The target is the toxin CcdB from Campylobacterota.

Target sequence: MAQFDVYPNPNESSAALFPYLVDITNPLHDDLKLRVVVPLCSDGAAIRHLNPIFTIEGKAVYLSVMDIAGVPASLLSKAPVANLSEKHSEIIDAIDFLLNGF

Starting minibinder sequence: SNIDKLMKELEKVMEKNEKDLKKFRKLKKLSYKGEVTEDDFKDIDMKKITKDLKKVFKKYGVKDYKEFIALLATNPELMEVIQKIFN

Computed backbone of the complex, before any changes:
Amino acid sequence: MAQFDVYPNPNESSAALFPYLVDITNPLHDDLKLRVVVPLCSDGAAIRHLNPIFTIEGKAVYLSVMDIAGVPASLLSKAPVANLSEKHSEIIDAIDFLLNGF
Amino acid sequence: SNIDKLMKELEKVMEKNEKDLKKFRKLKKLSYKGEVTEDDFKDIDMKKITKDLKKVFKKYGVKDYKEFIALLATNPELMEVIQKIFN
Repeated sequence: MAQFDVYPNPNESSAALFPYLVDITNPLHDDLKLRVVVPLCSDGAAIRHLNPIFTIEGKAVYLSVMDIAGVPASLLSKAPVANLSEKHSEIIDAIDFLLNGF
Repeated sequence: SNIDKLMKELEKVMEKNEKDLKKFRKLKKLSYKGEVTEDDFKDIDMKKITKDLKKVFKKYGVKDYKEFIALLATNPELMEVIQKIFN
């Protein structure tokens, strides 16, 4: 389990809208039972700098920082399907919108 | 505690920006259906909301994403407040 790992959404009721979760938990907190995740949304309007777009398993998905959540680590039991560490600056910039504004 | 004060001030930001946040939450839900564009969000003063949030986060020492994520991971009540703001 590494930072920016992308997991299938384990909640079937929301998986059509949010097919994936990005784990953004700091590696220093890997011992915690909770993970901080941001959903990747299958549909959504781009609010500039808040909704970067990625391709995961051939699908265009939108990072939804405003839907940031804590999930039990035990729910992320499947293997990650991707890792977005190479795109971390876009993810960090979207999170920084909540902290610093544009 | 400082976390309690942080959460109380975030709730005040919610109150000060209630009209714009209600509109944002509605548009966000519609955008999940692909029914809105970025232009639809132009009537919401997102710059004021983010500026108000920034002042509170900075006041309590939350200056970058690492500290923000660390606080969320260790303070579930803060996560709940953040979720209330945008949902």

All structures and binding outcomes here are computed predictions, not laboratory measurements.

## Trial 1: F86N

Is F86N predicted to leave the target bound more firmly than the starting design, our first baseline, does?

Result: No, less firmly in the prediction. Phe86, in binder helix 5, rests against the target's Met66 and Leu98. Asn86 still touches Met66 and hydrogen-bonds to its backbone, but loses Leu98, while binder Phe68 loses target Ile95. The new hydrogen bond apparently cannot replace the hydrophobic packing, and Phe86 stays.

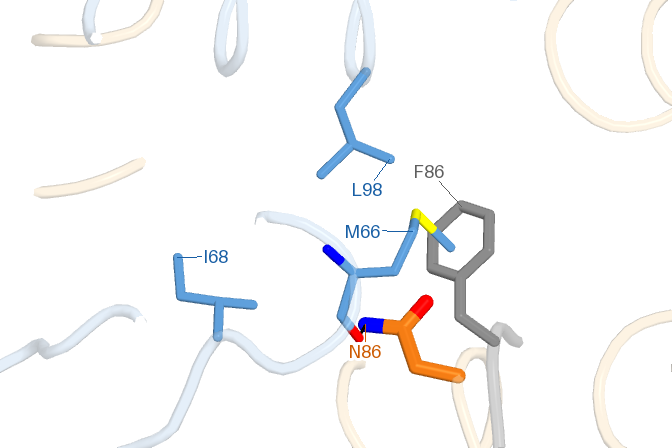
F86N, with the old side chain in gray, the new one in orange and target Met66, Ile68 and Leu98 in blue. Only one of the repeated predictions is pictured each time, with dashes for its possible hydrogen bonds; the text counts only contacts that most of the models share.

## Trial 2: D64I

Is the D64I variant expected to bind the target more tightly than the baseline?

Result: No; predicted binding is far weaker, and the change is dropped. Asp64 lies in a binder loop and only grazes target Asp96 and Leu99. With isoleucine, the binder cannot be placed reliably on the target. Such light contacts do not explain the loss, though aspartate may help shape the loop or cap the following helix.

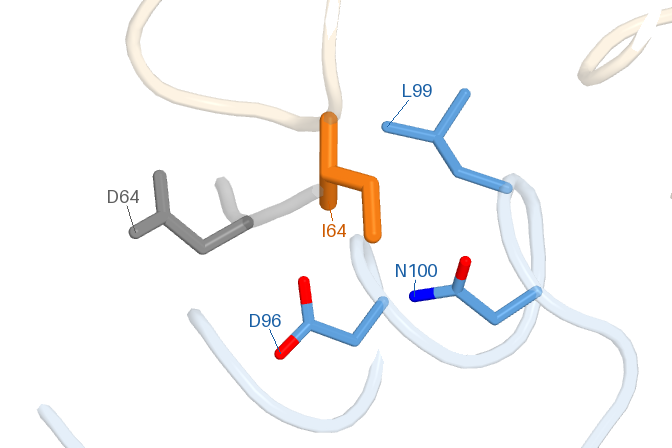
D64I beside target Asp96, Leu99 and Asn100.

## Trial 3: F41L

Does F41L damage the modelled interface?

Result: No, binding is predicted to hold. Phe41, in binder helix 2, lies against target Ile47, and leucine does the same, which suggests that an aromatic ring is optional here. Binder Glu38 loses its hydrogen bond to the backbone of target Arg48 at no evident overall cost. The baseline keeps Phe41.

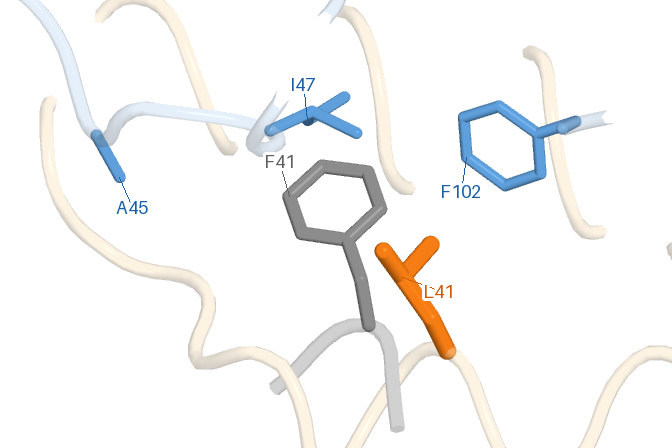
F41L with target Ala45, Ile47 and Phe102.

## Trial 4: F86W

Does F86W make this a weaker binder in the prediction?

Result: Not weaker; it is predicted to be stronger, in fact, and F86W joins the baseline. Trp86, in binder helix 5, meets the same target residues as phenylalanine, Met66 and Leu98. Its larger ring system probably covers this hydrophobic patch more fully, a reading that also fits the setback with small, polar asparagine.

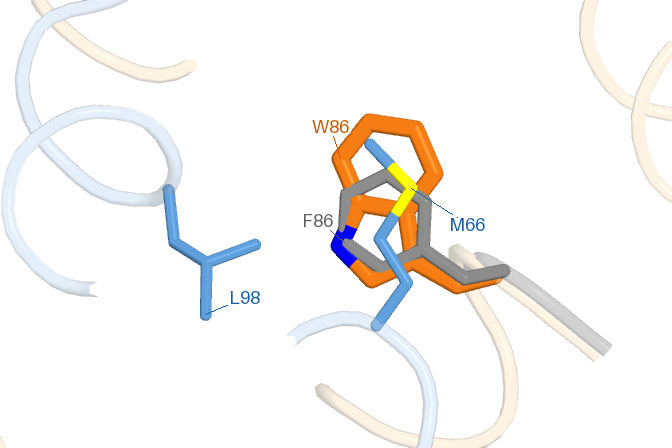
F86W next to target Met66 and Leu98.

## Trial 5: K26E

What is the predicted binding outcome of K26E?

Result: No meaningful shift is predicted. Neither lysine nor glutamate makes a lasting contact with the target from this position in binder helix 1, which is probably why reversing the charge matters so little. The baseline keeps Lys26.

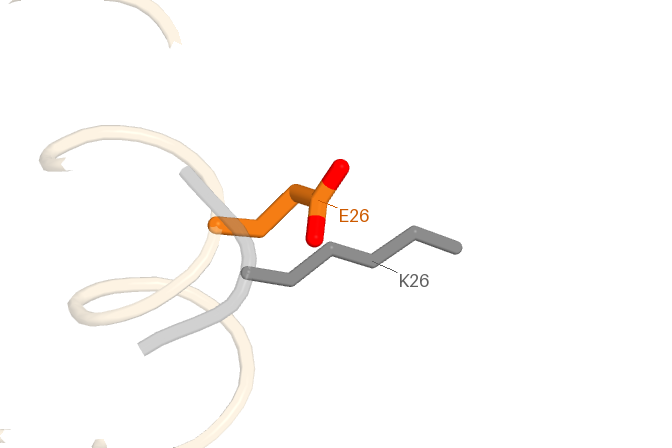
K26E, with no target residue near enough to be drawn.

## Trial 6: Q83L

If we swap in Q83L, is the binder expected to hold the target any differently?

Result: Yes, its predicted hold loosens, so Gln83 stays. From binder helix 5, Gln83 hydrogen-bonds to the backbone of target Ile68. Leucine's side chain cannot do this and instead sits against target Asp67, while binder Met79 trades target Ile68 for Gly70. A greasy group beside a charged aspartate seems a poor exchange for the polar contact.

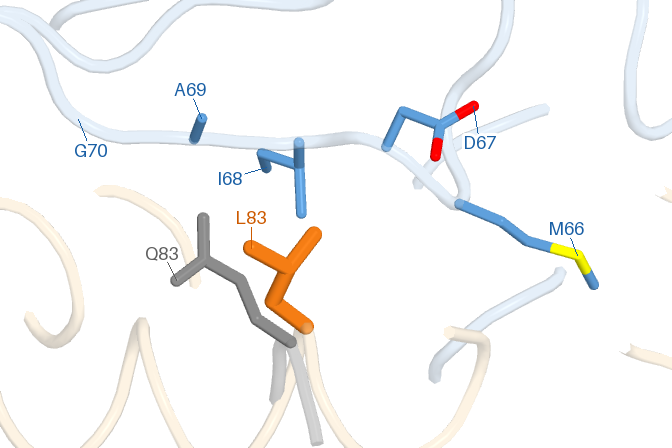
Q83L along the target stretch from Met66 to Gly70.

## Trial 7: A73P

Does A73P leave the modelled target bound more firmly than the baseline does?

Result: No, predicted binding is far less firm, and the change is discarded. Ala73, in binder helix 4, lightly brushes target Leu32, Leu34 and Val36. Proline presses against Val36, and binder Met79 shifts from target Ile68 to Gly70. The likelier cause lies in the backbone: proline has no amide hydrogen to donate, and its ring can distort a helix.

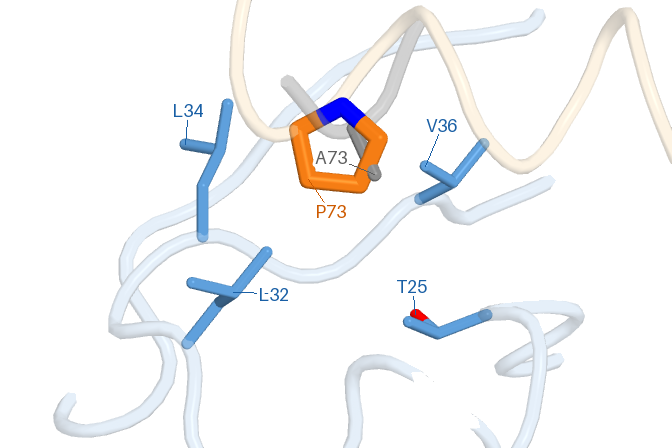
A73P among target Thr25, Leu32, Leu34 and Val36.

## Trial 8: F41V

Is the F41V variant computed to bind more tightly than the baseline?

Result: No; computed binding is weaker, and Phe41 remains. In binder helix 2, phenylalanine reaches target Ile47, whereas valine makes no consistent contact with the target. Since leucine keeps that contact and is tolerated, this position appears to need reach as well as hydrophobic character.

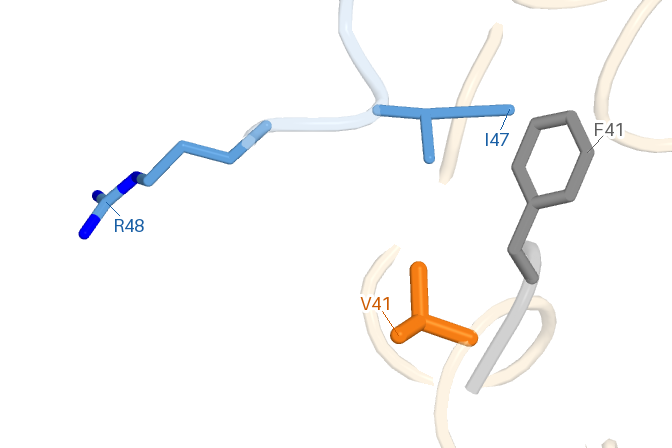
F41V with target Ile47 and Arg48.

## Trial 9: Q83K

Is Q83K expected to damage the interface?

Result: No, binding is expected to hold, and the baseline keeps Gln83. Lysine, in binder helix 5, gives up glutamine's hydrogen bond to the backbone of target Ile68 and only skims Ile68 and Ala69. That bond therefore looks dispensable. Leucine's trouble here may have more to do with placing a nonpolar group where a long, polar one fits.

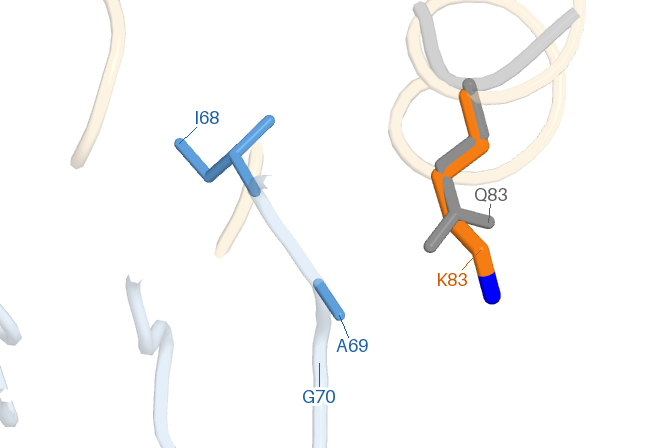
Q83K near target Ile68, Ala69 and Gly70.

## Trial 10: Y65L

Is Y65L predicted to make this a weaker binder?

Result: Yes, a weaker binder is predicted, so Tyr65 is retained. In binder helix 4, Tyr65 lies against target Ile92 and Ile95 and forms a backbone hydrogen bond to Asp96. Leucine keeps both isoleucines and adds target Leu99, but lacks that bond. Elsewhere, binder Ala70 gains target His29, while binder Phe24 and Phe68 lose target Ile47 and Ile95, respectively. The tyrosine may help seat the binder as a whole.

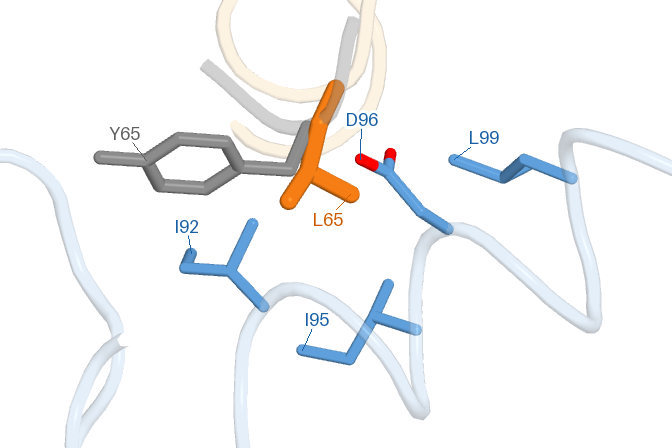
Y65L with target Ile92, Ile95, Asp96 and Leu99.

## Trial 11: L53D

What does L53D do to computed binding?

Result: A large reduction is predicted, and the change is rejected. Leu53, in binder helix 3, has only glancing contact with target Leu98 and Leu99, yet the aspartate variant has no dependable position on the target. A charge in these hydrophobic surroundings may disturb the binder's own packing, though the contacts cannot establish that.

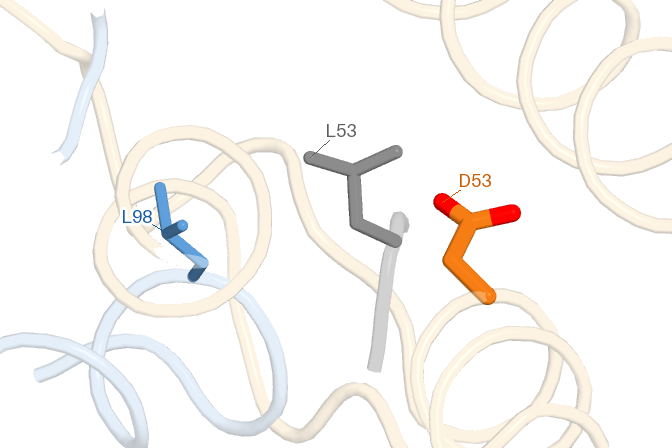
L53D laid onto the earlier design's pose, near target Leu98.

## Trial 12: D39E

With D39E swapped in, does the modelled binder hold the target any differently?

Result: Not really; the predicted hold is the same as before. Neither aspartate nor glutamate engages the target steadily from this spot in binder helix 2. The charge is preserved, and the extra length seems to find no partner. Asp39 stays.

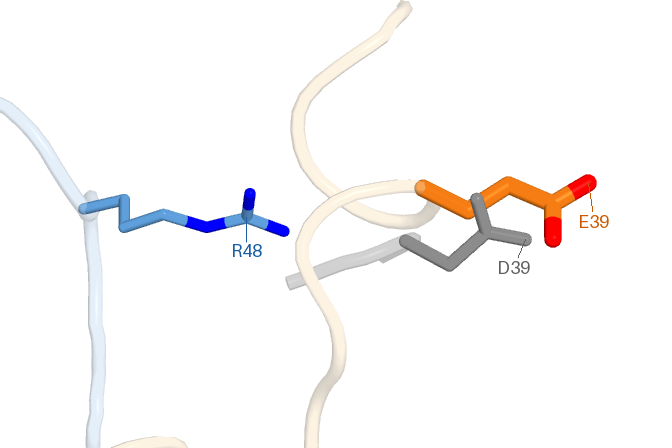
D39E with target Arg48.

## Trial 13: F24L

Is F24L expected to leave the target bound more firmly than the baseline does?

Result: Yes, more firmly in the prediction, and F24L joins F86W in the baseline. Phe24, in binder helix 1, touches target Ile47 and Met66. Leucine keeps only Met66, but its neighbours gain: binder Lys28 now nestles against target Met66 and Asp67, and the backbones of binder Ser31 and target Ala45 form a hydrogen bond. The smaller side chain plausibly lets the helix settle closer.

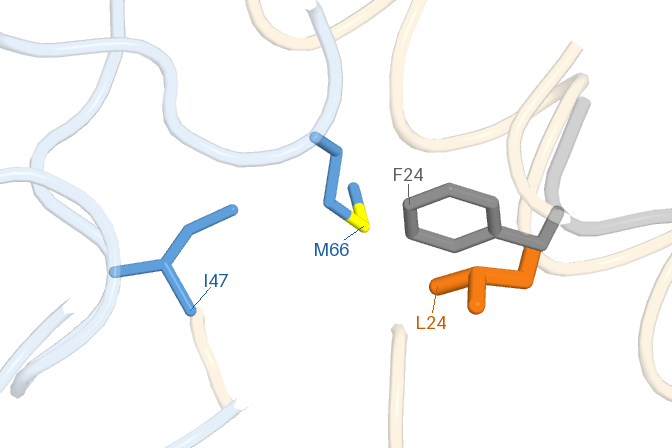
F24L beside target Ile47 and Met66.

## Trial 14: L53M

Is the L53M variant predicted to bind more tightly than the baseline?

Result: No; predicted binding is weaker, and Leu53 stays. Both side chains just brush target Leu98 from binder helix 3, and the losses appear in helix 4. Binder Lys66 loses its backbone hydrogen bond to target Asn26, binder Ile69 parts from the same residue, and binder Ala73 loses its backbone bond to target Lys33. Together with L53D, this suggests that leucine helps position the binder's helices.

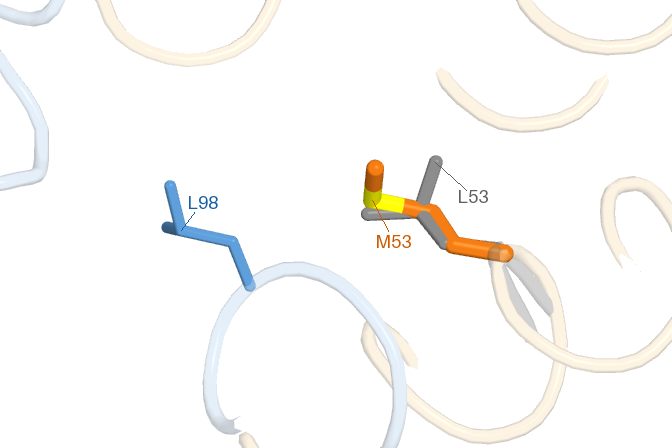
L53M near target Leu98.

## Trial 15: A73P

Does A73P damage the modelled interface of the current baseline?

Result: Yes, predicted binding suffers greatly, and Ala73 is kept. In this baseline, its backbone in binder helix 4 hydrogen-bonds to the backbones of target Lys33 and Leu34. Proline replaces those bonds with packing against target Leu32 and Val36. Binder Lys66 and Ile69 lose target Asn26, and binder Pro76 loses target Lys33, although binder Gln83 gains target Ala69. Proline fares badly on both baselines, pointing to a problem of backbone shape as well as hydrogen bonding.

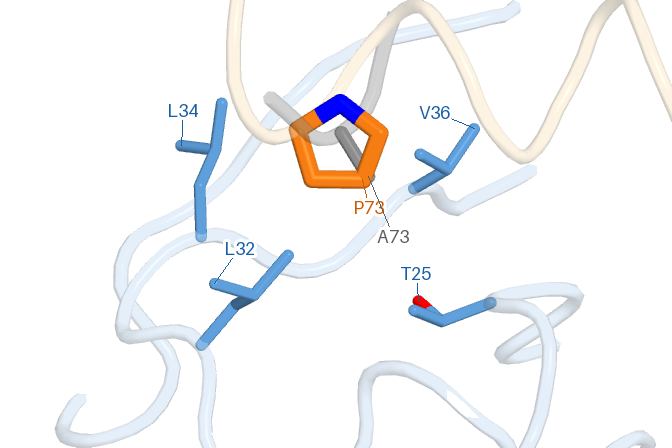
A73P with target Thr25, Leu32, Leu34 and Val36.

## Trial 16: S31G

Is S31G expected to make this a weaker binder?

Result: Not weaker, just equivalent in the prediction, so Ser31 remains. Its backbone, in binder helix 1, hydrogen-bonds to that of target Ala45. Glycine makes only faint contact with target Gly44, Ala45 and Tyr62, and binder Tyr32 loses target Cys41. The lost contacts seem to contribute little.

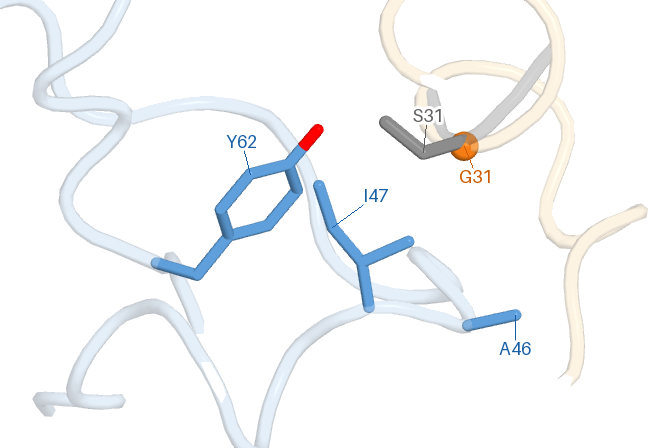
S31G with target Ala46, Ile47 and Tyr62.

## What does this target want from a binder?

The best design carries F24L/F86W. It is predicted to bind far better than the starting design, with a confidently modelled interface.

Final sequence: SNIDKLMKELEKVMEKNEKDLKKLRKLKKLSYKGEVTEDDFKDIDMKKITKDLKKVFKKYGVKDYKEFIALLATNPELMEVIQKIWN

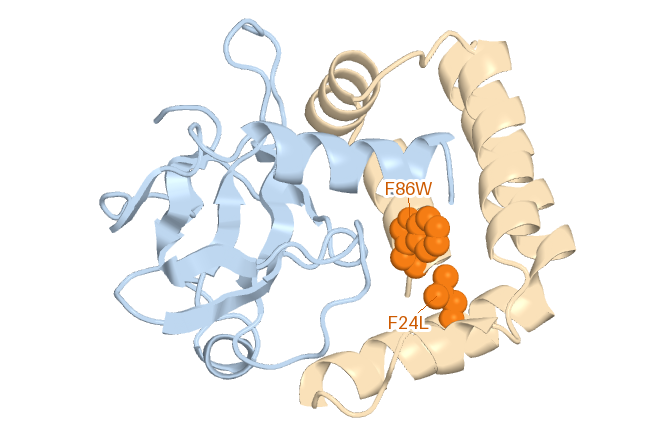
The final complex, with the target in pale blue, the binder in pale orange and the F24L/F86W side chains as orange spheres.

The predictions favor hydrophobic side chains sized to their sites. Binder position 86 does best with a large aromatic over target Met66 and Leu98, while position 24, also against Met66, prefers leucine to phenylalanine. Position 41 needs the reach of phenylalanine or leucine to meet target Ile47, and position 65 prefers tyrosine to leucine against target Ile92 and Ile95.

Other parts of the modelled interface are untested by substitution. Binder Lys28 forms a salt bridge and Tyr32 a hydrogen bond with target Asp67. Binder Phe57 and Phe68 cover target Leu99, and binder Ile69, Leu72 and Met79 gather around target Val36.

The predictions also favor keeping binder Leu53, Asp64 and Ala73, probably for structural support, and a polar residue such as glutamine or lysine at 83. Above all, they argue against aspartate at 53, isoleucine at 64 and proline at 73. The changes tried at 26, 31 and 39 make little predicted difference.